The starting design was a 115-residue nanobody directed at a DUF1801 domain-containing protein from a Paracoccaceae bacterium. All structures and binding effects here were computed, and none has been tested experimentally.

Target: MLLDPHRLEEQLREATAIDTGVRDAYLTFAHARFPGETTVRPAGHGYIERELRFEAKGDWLYSAVLNQKWVLWYFRKPALNAGLIDPGETKERFPVSEETSRGEIKLRVRGSAEALAVLKWVGAE

Starting nanobody, numbered sequentially: QVQLQESGGGLVQAGGSLRLSCAVSGITSSTYIMYWYRQAPGKQRELVAIIYKAGPTNYADSAKGRFTISRDNTKNTVYLQMDNLKPEDTAVYYCNALRARGDYWGQGTQVTVSS

Predicted structure:
């Protein structure tokens, strides 16, 4: 469930020079329907100005960070630790993904098709 | 050859229960994310339940509290226990097995809930 849709509108208004495919991917993530009690919250302050935070039961599971040329998607440690994400399978499914120094997985997403593939992978639609 | 075969559907009165089975062959279901989806006539297919490889489960809001996904690895079979069924649960139910290099679907089983 998307929280604070007005903030999402502000993020998109403030973000100039965003590629159309990237904007579409960000909107695809923002309107995703998750099973359970996962919420989608537009956020960002300071270093990371515009992101979507995917949260359930006090855990911040995923992040989608808006950039000009991609949405940077994170499979965060709480999701890995909860057994929602198998790291080896995820790297195989998305071979261009990268492991962060903290053991998370990040992926550059440039369009709605790839955003939808990520959503299915995490059990969303 | 990979096969997912759903069974256990049928006609049931509202308030009743059904247990769906997804018999899996050709792959080991415990190494896959296993899903139940459903599709009613004229509607988009929708997610019902997930059991992740490591064991956690999640449910669509429409299923939460009434349906339970489970897995019996000795039988290579995934189940959907459906309790307190309602007419709006009427649909074809599909199981799906997903891995990085595998996305397999069963042919579906019809569930019809009469008032």
């Amino acid at each position: 469930m998307l929280l604070d849709p007005h903030r999402l509108e502000e993020q998109l208004r403030e973000a100039t020079a965003i590629d159309t495919g990237v904007r579409d991917a960000y909107l695809t993530f923002a309107h995703a329907r998750f099973p359970g009690e996962t919420t989608v919250r537009p956020a960002g302050h300071g270093y990371i100005e515009r992101e979507l935070r995917f949260e359930a039961k006090g855990d911040w599971l995923y992040s989608a960070v808006l950039n000009q040329k991609w949405v940077l998607w994170y499979f965060r440690k709480p999701a890995l630790n909860a057994g929602l994400i198998d790291p080896g399978e995820t790297k195989e499914r998305f071979p261009v993904s990268e492991e962060t120094s903290r053991g998370e997985i990040k992926l550059r997403v440039r369009g709605s098709a790839e955003a939808l593939a990520v959503l299915k992978w995490v059990g969303a639609e | 050859q990979v096969q997912l075969q759903e069974s256990g559907g049928g006609l049931v009165q509202a308030g009743g229960s059904l247990r769906l089975s997804c018999a899996v062959s050709g792959i080991t279901s415990s190494t896959y994310i296993m899903y139940w989806y459903r599709q009613a006539p004229g509607k988009q297919r929708e997610l019902v339940a997930i059991i992740y490889k490591a064991g956690p489960t999640n449910y669509a809001d429409s299923a939460k509290g009434r349906f339970t996904i489970s897995r019996d690895n000795t039988k290579n079979t995934v189940y959907l226990q459906m309790d307190n069924l309602k007419p709006e649960d009427t649909a074809v139910y599909y199981c799906n097995a997903l891995r990085a290099r595998g996305d397999y679907w069963g042919q579906g089983t019809q569930v019809t809930v009469s008032s």

The nanobody's CDR2 lay across target Gly83, Leu84 and Asp86 and, with nearby framework, reached the target's Pro35 loop. CDR1 and CDR3 met the helix bearing target Lys120 and Trp121, and CDR3 also touched target Glu89, Glu92 and Arg93.

## Round 1: P56A and A100G

Pro56 rested on target Gly83 and Leu84. Ala100 touched target Glu89, Glu92 and Arg93, with a backbone hydrogen bond to Glu89. Predicted binding was greatly reduced, and no reliable pose emerged. Both substitutions add flexibility, which may have loosened two contact loops at once.

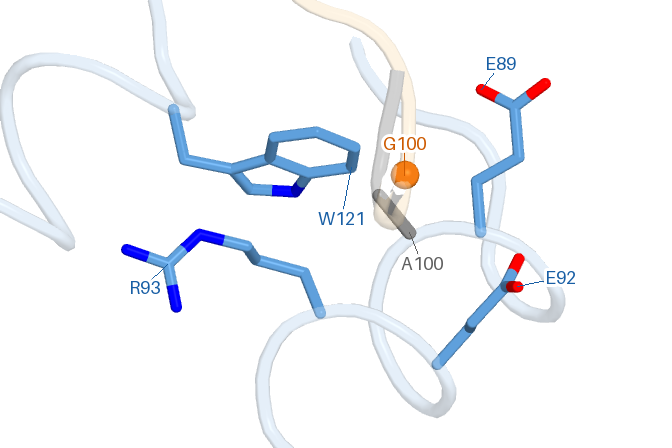
A100G near Glu89, Glu92 and Arg93, with the old side chain gray, the new one orange and target residues blue. Dashes in these pictures mark polar contacts in a single prediction; only those that persist from model to model count as bonds in the text.

## Round 2: A100G and D103E

The same glycine came with a lengthening of Asp103, the salt-bridge partner of target Lys120. By the model, this variant was much less likely to bind. Its placement was uncertain, and although glutamate preserves the charge, either substitution could have been responsible.

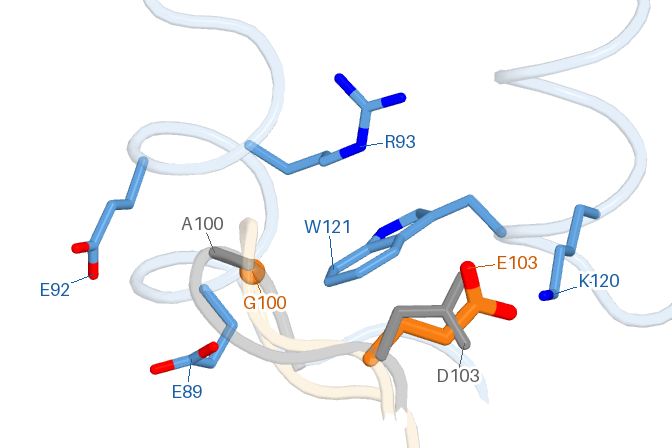
A100G and D103E laid onto the earlier pose, near target Glu89, Arg93 and Lys120.

## Round 3: Y35D and A100R

Tyr35 hydrogen-bonded to the backbone of target Lys120, while Ala100 sat against the target's Glu89–Arg93 stretch. Predicted binding was far weaker, with no dependable pose. Aspartate may have been too short for that bond, and arginine too bulky for alanine's place.

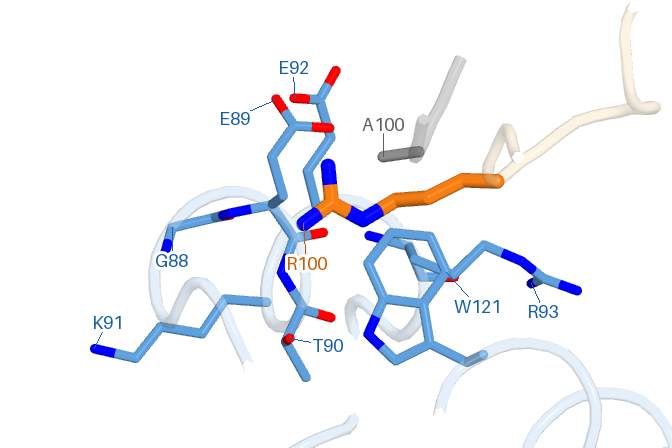
A100R laid onto the earlier pose, near target Glu89, Glu92 and Arg93.

## Round 4: A100G and R101G

These substitutions removed Ala100's methyl group and the side chain of Arg101, which formed a salt bridge with target Glu92. Predicted binding fell sharply. The model found no clear placement, perhaps because consecutive glycines left CDR3 too floppy.

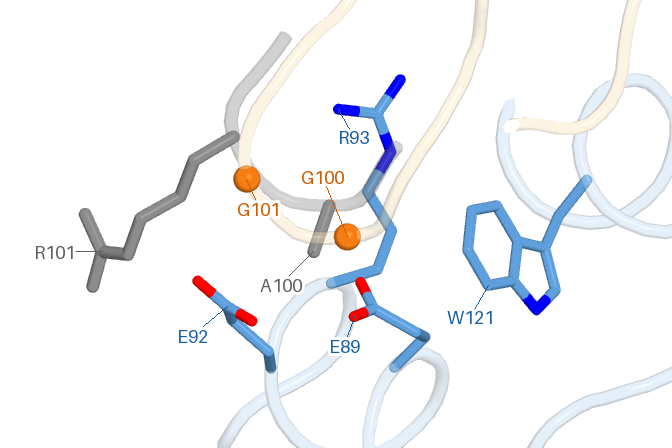
A100G and R101G beside target Glu89, Glu92 and Arg93.

## Round 5: Y35K and P56Y

Tyr35 bonded to the backbone of target Lys120, and Pro56 covered target Gly83 and Leu84. The variant was predicted to bind more weakly. Lys35 kept the bond, and Tyr56 touched target Leu84 and hydrogen-bonded to target Lys57. However, the binder's Leu47 lost its hydrogen bond to target Glu125 and both CDR3 arginines lost packing, suggesting a poorer overall fit.

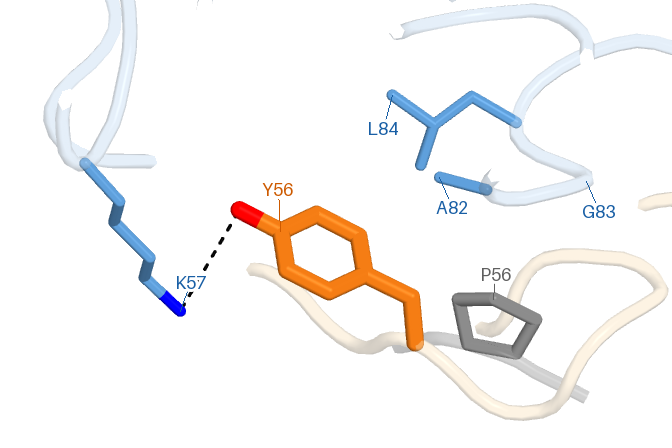
P56Y among target Lys57, Gly83 and Leu84.

## Round 6: Y52F and R99Y

Tyr52 leaned on target Leu84 and hydrogen-bonded to the backbone of target Val122, while Arg99 formed a salt bridge with target Glu89. Predicted binding improved, making this the current lead.

Phe52 packed against both Leu84 and Val122, whereas Tyr99 only grazed target Arg93 and Trp121. The binder's Lys53 gained contact with Glu89 as Ala100 lost it. The greasy patch may suit a ring without a hydroxyl, though the two substitutions were not separated.

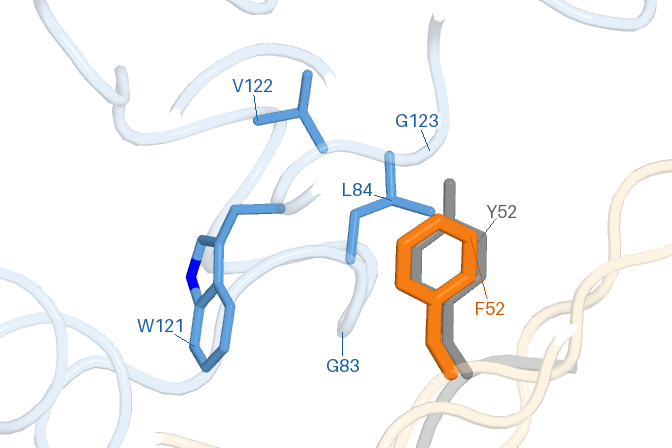
Y52F beside target Leu84, Val122 and Gly123.

## Round 7: Y35W and P56Q

In the current lead, Tyr35 both packed against and bonded to target Lys120, and Pro56 still covered target Gly83 and Leu84. The model rated this pair far less likely to bind and gave no trustworthy pose. Tryptophan may have crowded the site, while glutamine gave up proline's rigidity.

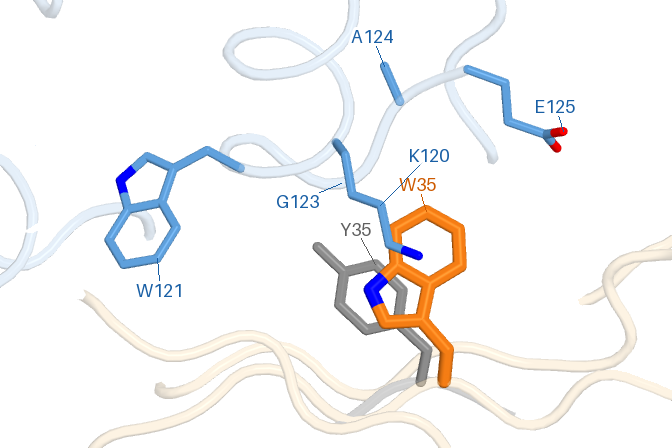
Y35W near target Lys120, Trp121 and Gly123.

## Round 8: Y35V and L98N

Both original residues touched target Lys120, and Leu98 also lay against target Trp121. Predicted binding was much weaker, and the pose was unresolved. Valine cannot make tyrosine's side-chain hydrogen bond, and polar asparagine is probably a poor partner for the tryptophan ring.

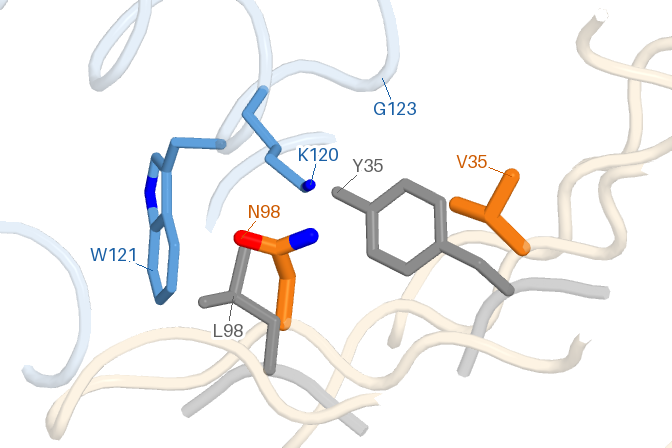
L98N and Y35V near target Lys120, Trp121 and Gly123.

## Round 9: T31R and A100H

Thr31 only brushed target Glu89, while Ala100 nestled against target Glu92 and Arg93. A large drop in predicted binding followed. With no reliable pose the cause remained unclear, though histidine may have needed more room than was available.

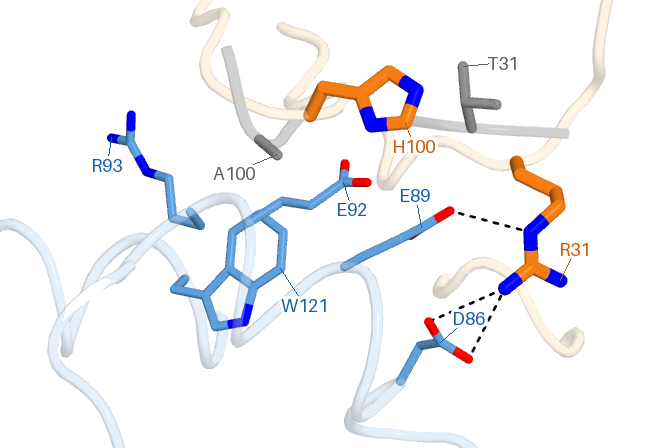
A100H and T31R near target Asp86, Glu89, Glu92 and Arg93.

## Round 10: K53R and L98S

Lys53 formed a salt bridge with target Asp86 and touched target Glu89, and Leu98 covered target Lys120 and Trp121. The variant was predicted to bind far more weakly and could not be placed with confidence. Arginine retains the charge, so the loss of leucine's nonpolar bulk seems the likelier cause.

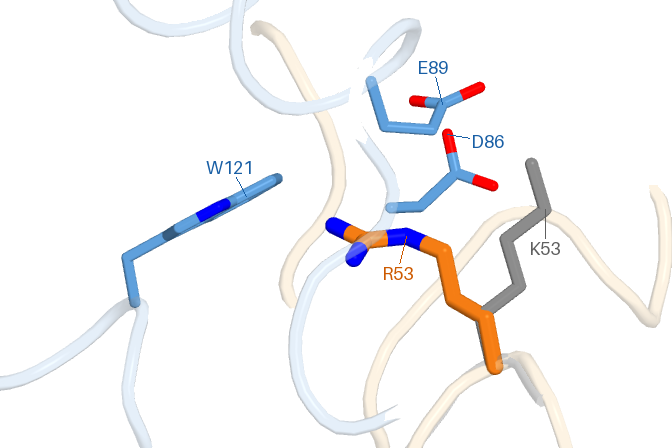
K53R near target Asp86, Glu89 and Trp121.

## Round 11: Y99F and R101K

Tyr99 skimmed target Arg93 and Trp121, and Arg101 packed against and formed a salt bridge with target Glu92. Predicted binding was stronger, and this became the current lead, retaining Phe52.

Phe99 made the same faint contacts, and Lys101 touched Glu92 without a salt bridge. The binder's Lys53 also lost contact with target Glu89. These contacts do not explain the gain.

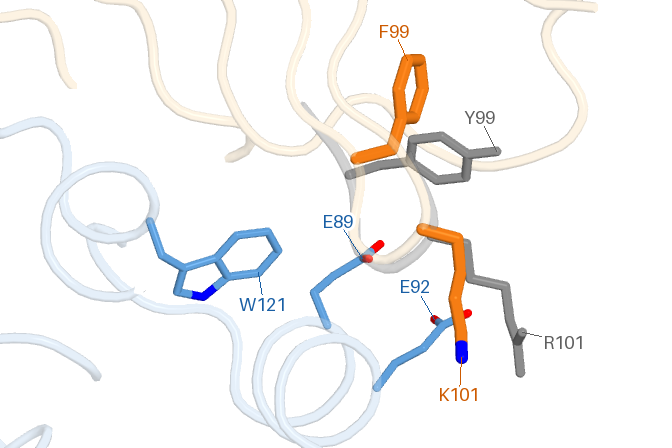
R101K and Y99F near target Glu89, Glu92 and Trp121.

## Round 12: F52K and F99S

Phe52 lay on target Leu84, Val122 and Gly123, while Phe99 stayed at the fringe of target Arg93 and Trp121. Predicted binding was heavily reduced.

Ser99 remained peripheral, but Lys52 found no stable partner and the pose shifted. CDR3 gained some packing, while the binder's Ile33 left target Trp121 and Tyr35 lost its hydrogen bond. A charged side chain probably could not replace the ring on this hydrophobic patch.

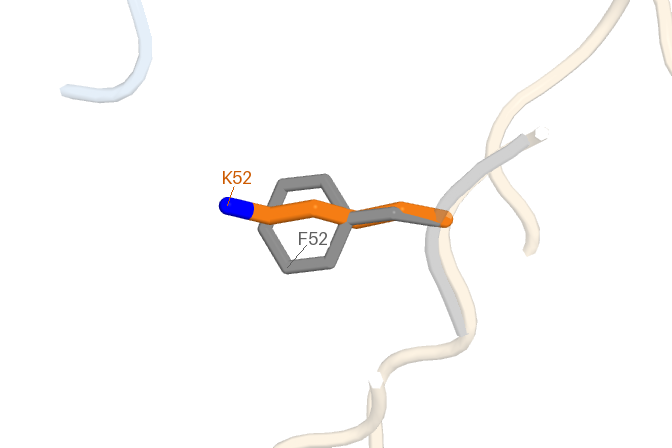
F52K with the old binder laid onto the new pose, and no target residue close enough to draw.

## Round 13: Y32V and L98V

Tyr32 had no lasting target contact, whereas Leu98 spanned target Lys120 and Trp121. By the model, binding became much less likely. Val32 stayed out of contact, and Val98 reached only Trp121. The binder's Leu47 and Ala100 regained backbone hydrogen bonds, but valine's shorter reach, or lost loop support from Tyr32, may have outweighed them.

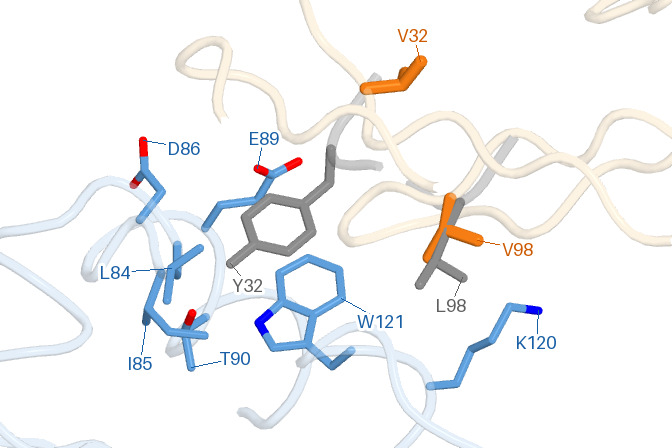
L98V and Y32V near target Glu89, Lys120 and Trp121.

## Round 14: Y32F and A100G

Tyr32 was not steadily touching the target, and Ala100 rested on target Glu92 and Arg93. Predicted binding was reduced. Phe32 reached target Glu89 and Trp121, and the binder's backbone at positions 100–102 hydrogen-bonded to Arg93. Yet alanine's packing disappeared, as did Lys101's against Glu92, suggesting that CDR3 had rearranged less favorably.

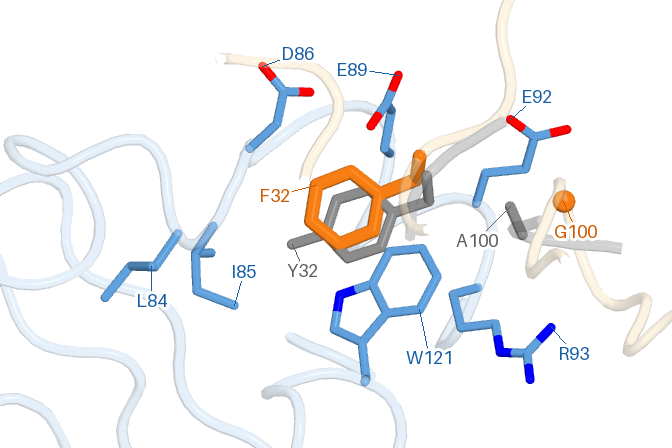
A100G and Y32F near target Glu89, Glu92, Arg93 and Trp121.

## Round 15: Y32F and K101R

Here the substitution at noncontacting Tyr32 accompanied a return to arginine at Lys101, which touched target Glu92. The design was predicted to bind more weakly. Phe32 made no consistent contact and Arg101 still touched Glu92, leaving no evident explanation.

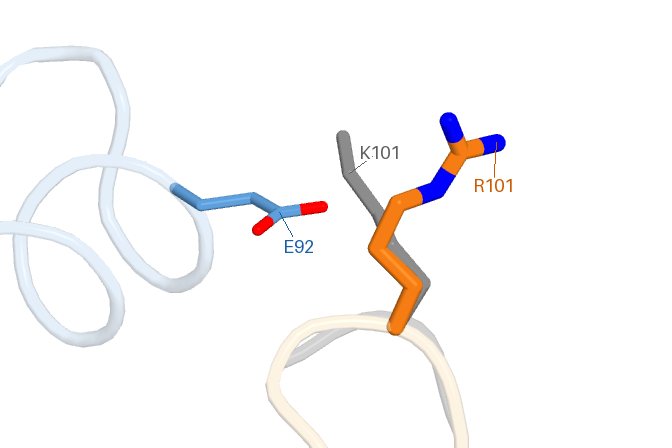
K101R beside target Glu92.

## Round 16: N58F and F99D

Asn58 sat against target Pro35, and Phe99 lightly touched target Arg93 and Trp121. Predicted binding was far weaker. Phe58 kept Pro35 and added target Leu84, Asp99 remained marginal, and the binder's Lys101 lost target Glu92. A negative charge near the target's Glu89 and Glu92 may have been unfavorable, though Phe58 could also have contributed.

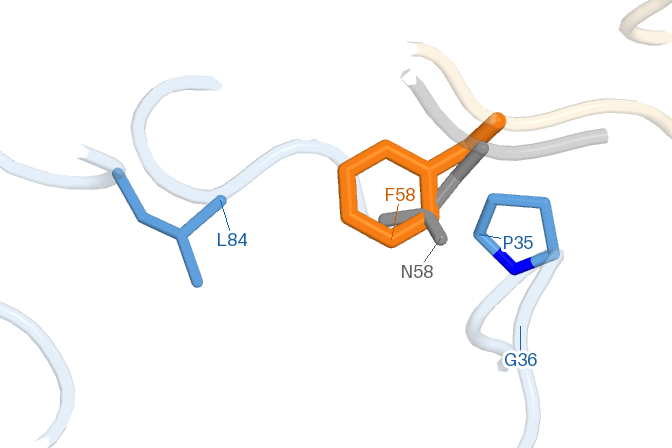
N58F near target Pro35, Gly36 and Leu84.

## Round 17: A100F and K101R

Both original residues touched target Glu92, and Ala100 also met target Arg93. Predicted binding dropped steeply, leaving no dependable pose. As with arginine and histidine at position 100, crowding was a plausible cause.

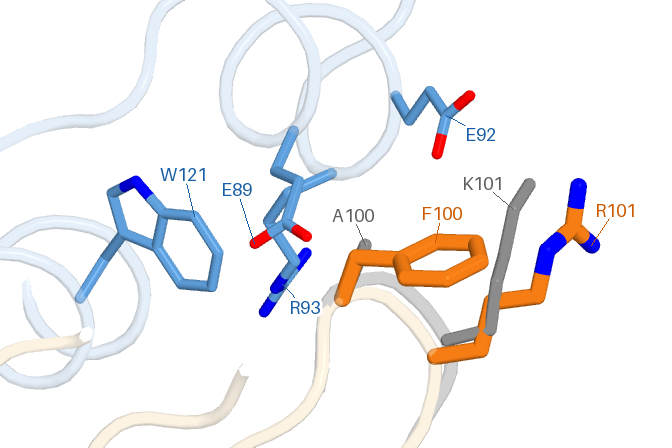
A100F and K101R near target Glu89, Glu92 and Arg93.

## What the target favored

The best design came from round 11. It differed from the start by Y52F, R99F and R101K, had a confidently modeled interface, and was predicted to bind far more tightly.

Final nanobody: QVQLQESGGGLVQAGGSLRLSCAVSGITSSTYIMYWYRQAPGKQRELVAIIFKAGPTNYADSAKGRFTISRDNTKNTVYLQMDNLKPEDTAVYYCNALFAKGDYWGQGTQVTVSS

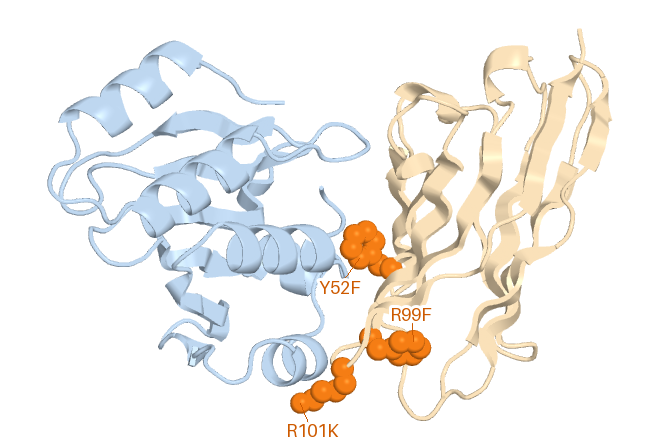
The final complex, with the target pale blue, the binder pale orange and side chains that differ from the start as orange spheres.

Because substitutions came in pairs, preferences at single positions are inferences. The predictions favor a hydrophobic core, with the binder's Phe52 on target Leu84, Val122 and Gly123, Leu98 across target Lys120 and Trp121, and Tyr35 packing against Lys120 and bonding to its backbone. Around that core, they favor compact Pro56 over target Gly83 and Leu84, and small Ala100 against target Glu92 and Arg93.

The best design also kept salt bridges from Lys53 to target Asp86 and from Asp103 to target Lys120. Those at binder positions 99 and 101 were dispensable, with phenylalanine and lysine the best combination tried. The predictions argue against charge at binder position 52, smaller or polar residues at 98, glycine or bulk at 100, and replacing Tyr35 or Pro56.